The target was Na(+)-translocating NADH-quinone reductase subunit B from Gammaproteobacteria.

Target sequence: MPISLTHLKMQLKVEKVVFHSLDLSLYQVSAVVGGQELLVTDDDGKPLRDHSLHGLQKHFKAVRAESHVLRQQSAYDEMVGHNHSAADNTMEIPIAINPMV

Starting nanobody, numbered sequentially along the chain: EVQLVESGGGLVQAGDSLRLSCTASGRTSGINAMAWFRQAPGKEREFVSVISLRNDVTDYADSVRGRFSISADSAKNTVYLQMNSLKPEDTAVYYCAVTVRLVVIDVRLAKTYSHWGQGTQVTVSS

Folding the sequences together gives this model.
Amino acid sequence: MPISLTHLKMQLKVEKVVFHSLDLSLYQVSAVVGGQELLVTDDDGKPLRDHSLHGLQKHFKAVRAESHVLRQQSAYDEMVGHNHSAADNTMEIPIAINPMV
Amino acid sequence: EVQLVESGGGLVQAGDSLRLSCTASGRTSGINAMAWFRQAPGKEREFVSVISLRNDVTDYADSVRGRFSISADSAKNTVYLQMNSLKPEDTAVYYCAVTVRLVVIDVRLAKTYSHWGQGTQVTVSS
């Protein structure tokens, strides 16, 4: 279930904004609202994407979020088979909500 | 309880402008967003516009985007709908609505809104 950035900005509380790397230099974003993770879109329903993580993050200045994270998949770790606490090969890296330039 | 009173409706010609207002009174402290819906005779009530009282973020139905402008005076719990370039298709009863929900994912849906005004008639003749 998607949510537009416009509607996301209207939420009183957003638990988490999750940035996803899709390709070498392309990012998209989801948000956790009311315990549900929703893909963030523009007003036309198309996924909000940017080639810059910082550029994408700027759109969320008006979003009252408790945290921002970068979610990454580690296919190399999965292929090598070294696995202890990271068996799901998904990592979330906290990032600053209001980064300084 | 919240009470909503709309005003500013009337009869105008195509191309004219009107400004609607809606004031919330009573237990208003929980209001998060205020919206306008409209209902033409024989049709279902449809979303027109919404504004967040927290940060003045707005949304509009595609049929009115660029012609209508919503604004709020949060200190007075009042919302305004400036309607420009009116068309006969804009003829409807316009209703003000509010939501007190913390999560308002479905802001364009009537079910999101808990309290409604009695409506004000807007008639646009060609």

The structures and binding effects described here, however plausible, were computed rather than measured.

The first mutant was N55D + D106L. In CDR2, N55 had hydrogen-bonded to the backbone of target K9, while D106 in CDR3 only grazed target M1. Predicted binding was far weaker, and the nanobody could not be placed reliably. Aspartate cannot donate a hydrogen bond as asparagine does, which may have mattered.

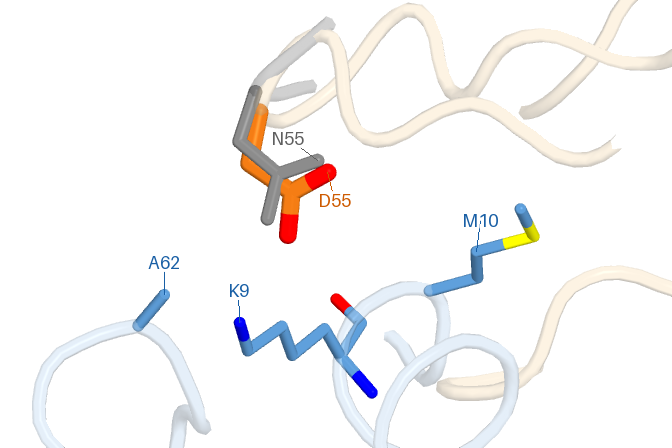
N55D, overlaid on the earlier pose near target K9 and M10, with the old side chain gray, the new one orange and target residues blue. Here and below, any dashes link polar atoms that lie close in one sampled model; a bond that most other predictions lack is treated as absent in the text.

In D59E + L102R + V104D, CDR2's D59 had lain against the target helix at T6 and H7, hydrogen-bonding to H7. In CDR3, L102 had touched target L12, and V104 had touched target M10 while its backbone bonded to target Q11. Computed binding went down sharply, leaving no trustworthy pose. Placing charges beside leucine and methionine was probably costly.

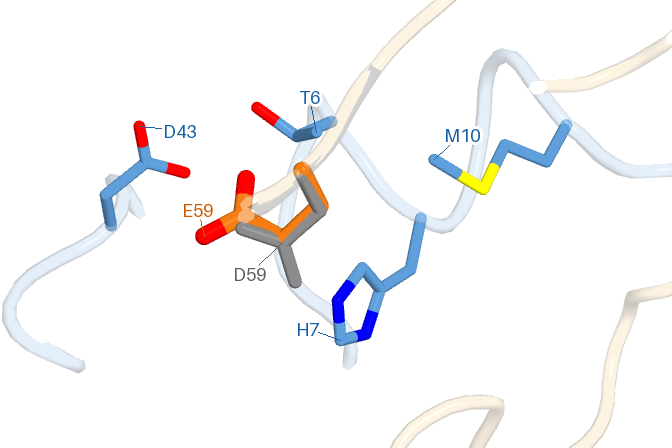
D59E, overlaid on the earlier pose near target T6, H7 and M10.

R54Q + D59N changed the same partner of target H7, together with CDR2's R54, which had bonded to the backbone of target Q11 and touched target L12 near the like-charged target R64. This was a much poorer predicted binder, with an uncertain pose. Any relief from repulsion may have been outweighed by disturbed hydrogen bonds.

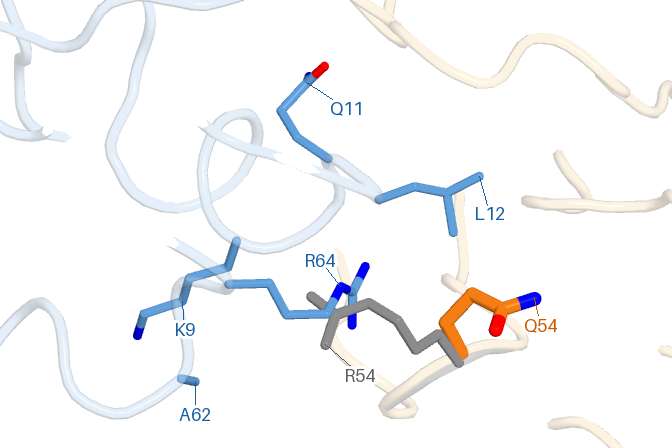
R54Q with target Q11, L12 and R64.

V50M + R54M replaced that arginine along with V50, a CDR2 neighbor of target M10. The mutant was expected to be a far weaker binder, and no convincing complex emerged. Methionine at 54 could not supply arginine's side-chain hydrogen bond, and at 50 it may have fitted poorly.

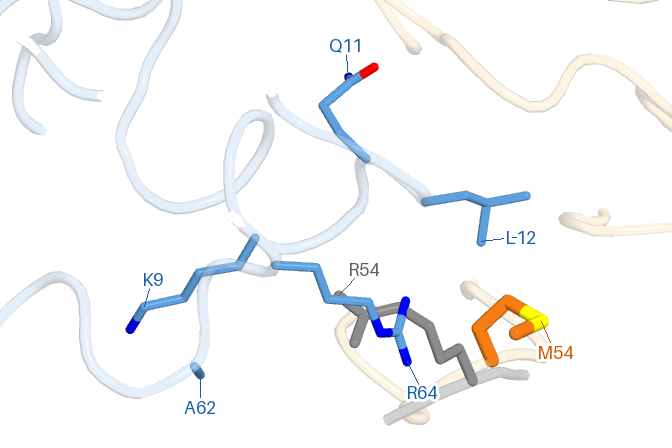
R54M with target Q11, L12 and R64.

V57N + L102A altered CDR2's V57, which had rested on target K9 and M10, and L102, which had met target L12. Predicted binding was much weaker, with no dependable pose. Both mutations removed hydrophobic surface, a plausible cause.

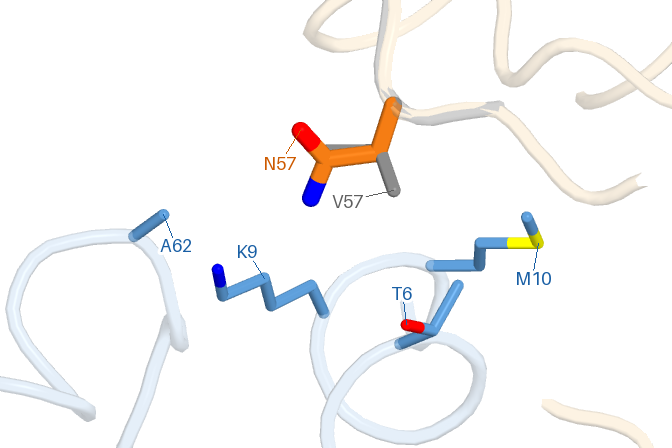
V57N, overlaid on the earlier pose near target K9 and M10.

R54Y + V103T paired another replacement of the arginine beside target Q11, L12 and R64 with a change at CDR3's V103, which had brushed target Q11, V33 and G34. Computed binding went up, making this the best design so far. Y54 lay against target L12 and R64, T103 met target K13 and V33, and binder L102 gained a backbone hydrogen bond with target L12. Since glutamine and methionine had also removed the charge at 54, the ring's packing may have helped, although T103 could equally have contributed.

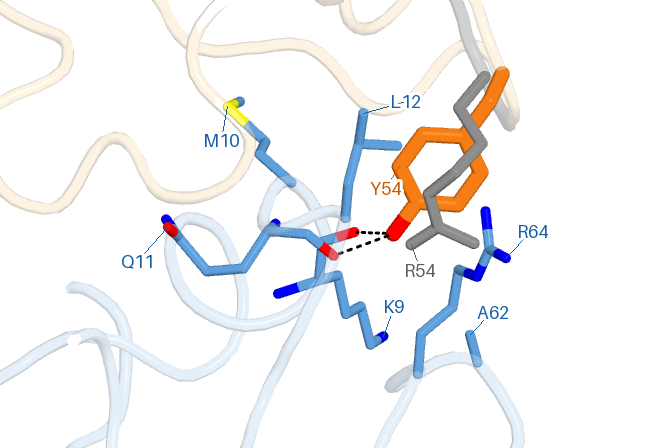
R54Y with target Q11, L12 and R64.

Onto this design came V50L + N55T + V104L. V50 had touched target M10, N55 had bonded to the backbone of target K9, and the backbone of V104 had bonded to target Q11. Predicted binding was stronger, and all three mutations were kept. Each new side chain contacted target M10, as did binder S52; T55 also reached target R64, and L104 retained the backbone bond. A snugger enclosure of the methionine probably outweighed the losses, which included the bond to target K9, Y54's contact with target R64, and the contacts of binder N32 and L102 with target L12.

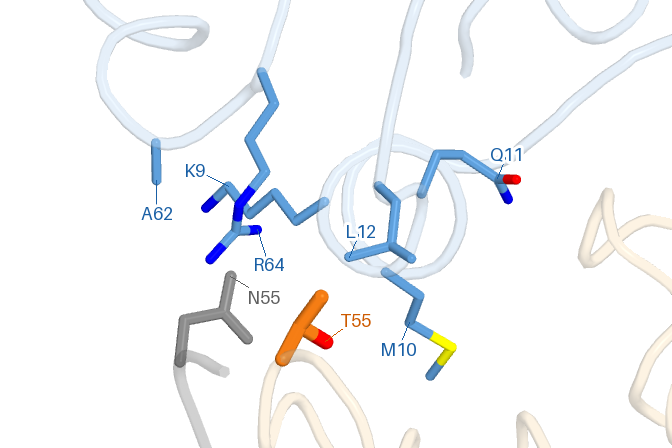
N55T with target K9, M10 and R64.

D56G + L102R + D106N changed one CDR2 and two CDR3 residues, none now in steady contact with the target. Computed binding was essentially unchanged, and the mutations were not retained. Only N106 reached the target, grazing M1, so the interface seemingly had little to gain or lose.

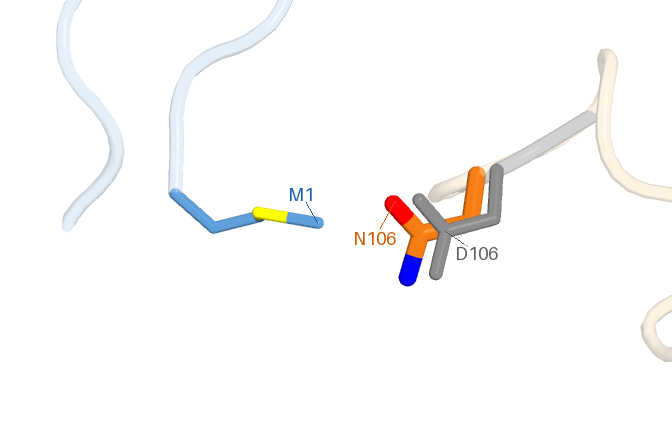
D106N with target M1.

T99S + L102R + D106N combined the same CDR3 pair with a change at T99, another CDR3 residue without a lasting target contact. It was a poorer predicted binder than the best design so far. Again, only N106 brushed target M1, and the contacts did not explain the decline. The difference from the previous mutant lay in adding T99S and omitting D56G.

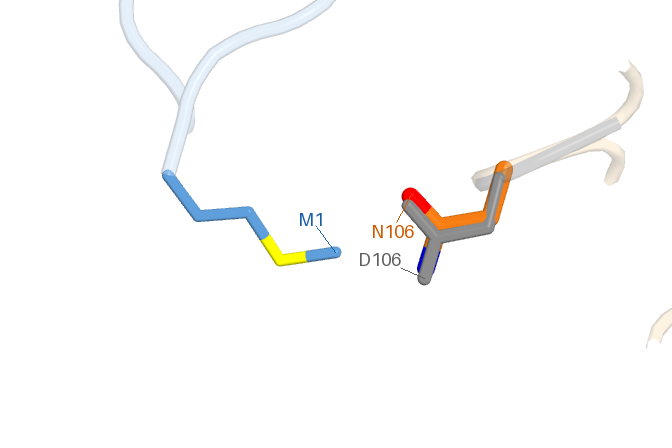
D106N beside target M1.

In L104I + R108E, L104 had covered target M10 and bonded through its backbone to target Q11, while CDR3's R108 had leaned on target H7. Predicted binding was far weaker, and the pose was unreliable. The charge reversal or isoleucine's different shape could have been responsible, though branching near the backbone was not enough to explain it, since valine had served at 104.

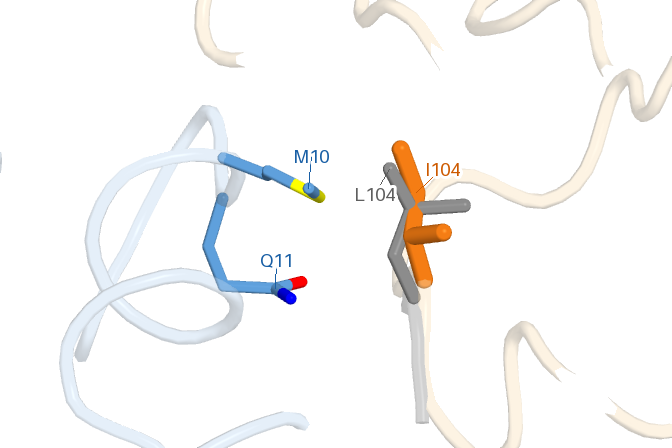
L104I with target M10 and Q11.

S52Y + V57I + L104Y enlarged three residues that had all touched target M10, with V57 also meeting target K9 and L104 bonding to target Q11. Computed binding went down steeply, with no credible placement. The added bulk probably crowded the space around the methionine.

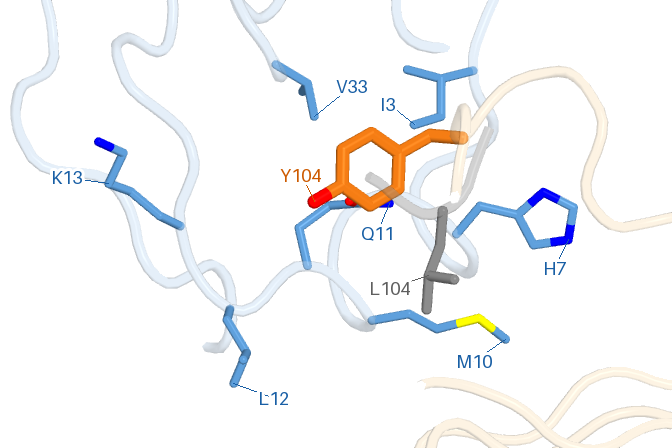
L104Y, overlaid on the earlier pose near target H7, M10 and Q11.

N32S + D106N changed a CDR1 and a CDR3 residue, neither of which held a steady target contact. The mutant was expected to be a stronger binder and became the best design so far. S32 stayed clear of the target, and N106 only skimmed target M1. Elsewhere, however, S52 and T55 gained hydrogen bonds to the backbone of target M10 and K9, respectively, and the backbone of Y54 bonded to target R64. Binder D62 also no longer lay near the like-charged target D44. The benefit seemed indirect, perhaps a better seating of CDR2. D106N had brought no gain in its earlier combinations, but N32S was never tested alone.

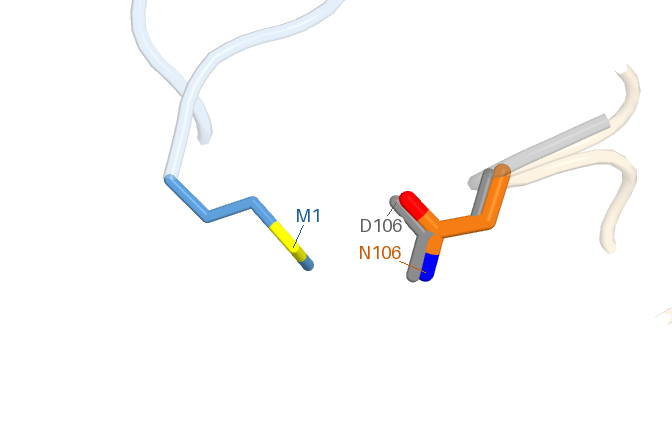
D106N next to target M1.

In S52G + V57L + I105E, S52 had touched target M10 and bonded to its backbone, V57 had rested on target K9 and M10, and CDR3's I105 had met L38 on a target strand. This was a far poorer predicted binder, without a reliable pose. Losing the serine hydroxyl and setting a charge against leucine were both likely liabilities.

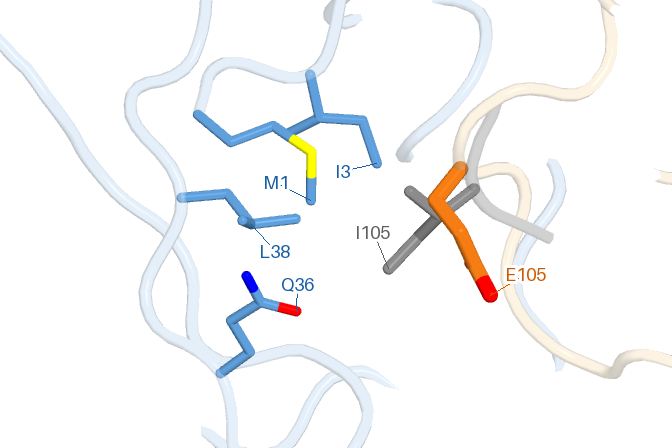
I105E, overlaid on the earlier pose near target I3 and L38.

L104I + N106V changed the leucine at target M10 and Q11 and the asparagine that grazed target M1. Predicted binding was much weaker, and the complex was poorly defined. Both mutants carrying L104I had now fared badly, suggesting an awkward fit for isoleucine, though each included a second mutation.

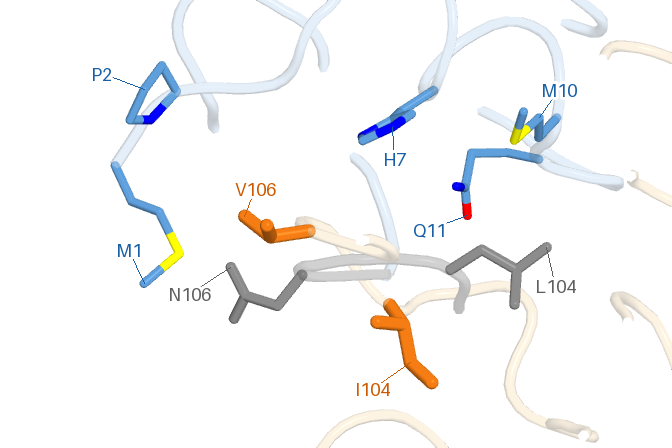
L104I + N106V with target M1, M10 and Q11.

S52R + T55D + R108P replaced the two hydroxyl residues bonded to the backbone of target M10 and K9, plus an arginine now only brushing target H7. Computed binding went down heavily, and no pose could be trusted. Arginine was probably too large at 52, aspartate at 55 again lacked a donor, and proline may have distorted CDR3.

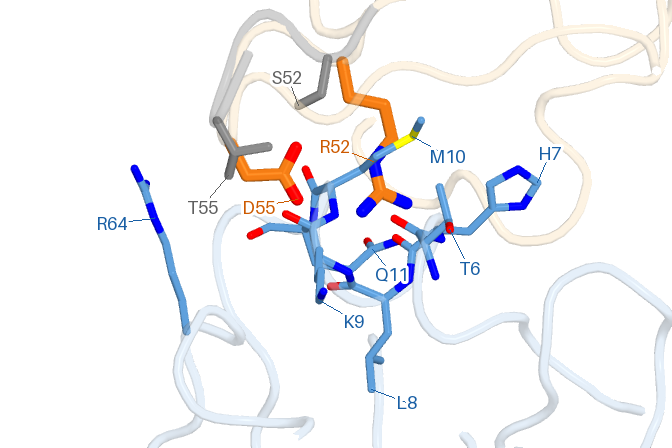
T55D + S52R, overlaid on the earlier pose near target K9, M10 and R64.

S52G + L104R altered two residues flanking target M10, one bonded to its backbone and the other to target Q11. The mutant was expected to be a much weaker binder, and its placement was uncertain. It probably sacrificed both a hydrogen bond and a well-fitted nonpolar cover for the methionine.

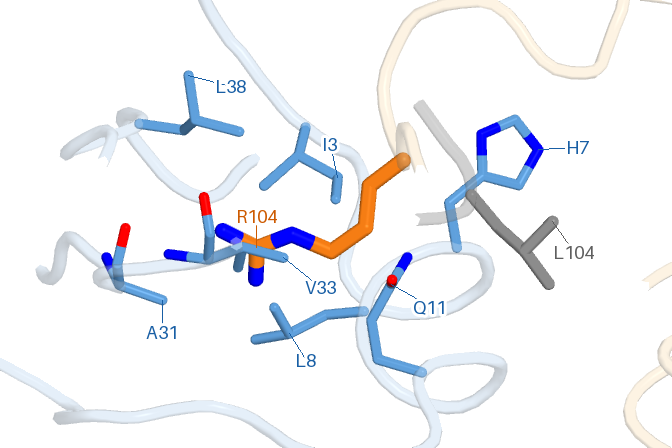
L104R, overlaid on the earlier pose near target H7, Q11 and V33.

In V107D + R108Y, CDR3's V107 had sat against target H7, which R108 touched only lightly. Predicted binding was far weaker, with no convincing pose. Burying a carboxylate in place of valine may have been costly, although the tyrosine could also have interfered.

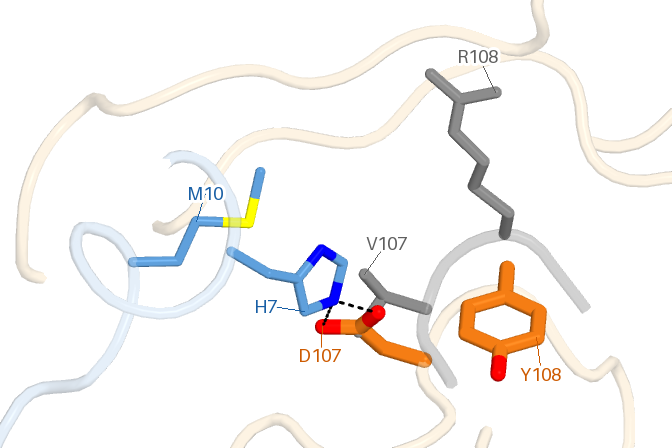
V107D + R108Y with target H7 and M10.

S52I + V107Y put larger side chains in place of the serine bonded to target M10 and the valine against target H7. Computed binding went down markedly, and the nanobody found no dependable position. Isoleucine lacked the hydroxyl, and either residue may have crowded the target helix.

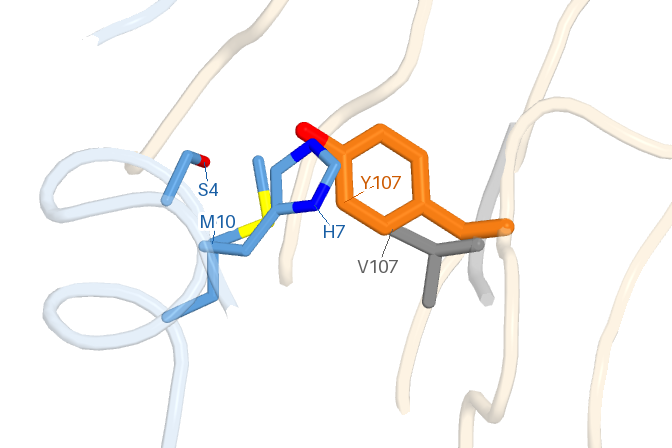
V107Y, overlaid on the earlier pose near target H7 and M10.

T103Q + V107F changed the threonine resting on target V33 and the valine at target H7. It was a far poorer predicted binder. F107 contacted target H7 and M10 and made a backbone hydrogen bond to H7, but Q103 only grazed target Q11 and G34. Binder S52, Y54 and T55 all lost their hydrogen bonds to the target. Binder R65 gained a salt bridge with target D43, while binder D59 and D62 came near the like-charged target D43 and D44. The larger residues may have shifted the nanobody, gaining local contacts at the expense of CDR2's hold.

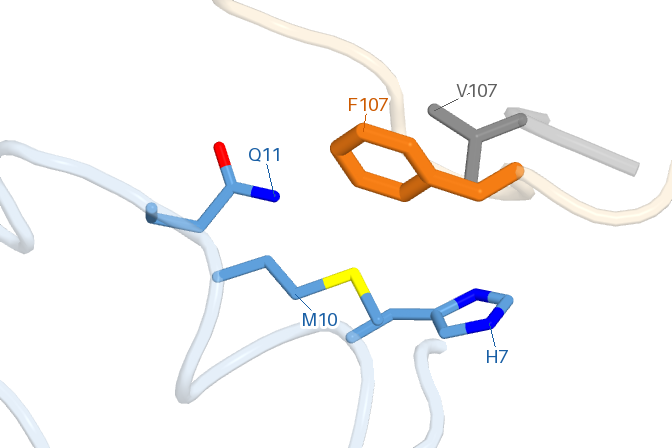
V107F with target H7, M10 and Q11.

The best design overall carried N32S + V50L + R54Y + N55T + V103T + V104L + D106N. It had a confidently modelled interface, and its predicted binding was far stronger than that of the starting nanobody.

Final sequence: EVQLVESGGGLVQAGDSLRLSCTASGRTSGISAMAWFRQAPGKEREFVSLISLYTDVTDYADSVRGRFSISADSAKNTVYLQMNSLKPEDTAVYYCAVTVRLTLINVRLAKTYSHWGQGTQVTVSS

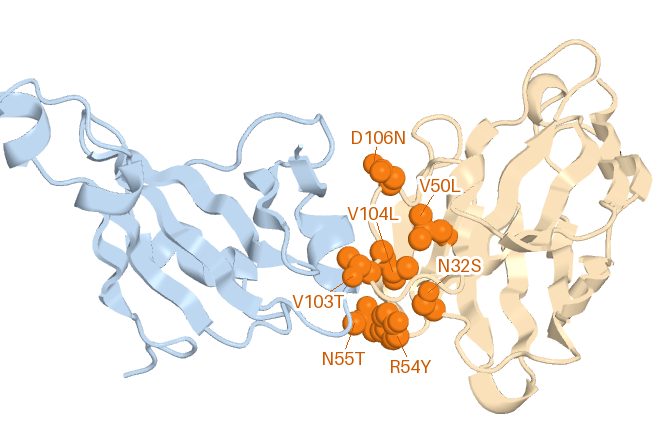
The final complex, with the target pale blue, the binder pale orange and side chains that differ from the start shown as orange spheres.

The predictions favored a binder that enclosed target M10 with medium-sized aliphatic residues, here L50, V57 and L104. Beside them, the small hydroxyl side chains of binder S52 and T55 bonded to the target backbone at M10 and K9, while the backbone of L104 held target Q11. An aromatic residue at binder position 54 suited target L12 and R64. Binder D59 and a compact V107 secured target H7, and binder T103 and I105 covered V33 and L38 on the target strands.

The predictions disfavored combinations that put charge at binder positions 104, 105 or 107, aspartate at 55, isoleucine at 104 or aromatic bulk at 104 or 107, as well as those that replaced S52 or D59. Because every mutant carried several mutations, these preferences were inferred from combinations and not established for single residues.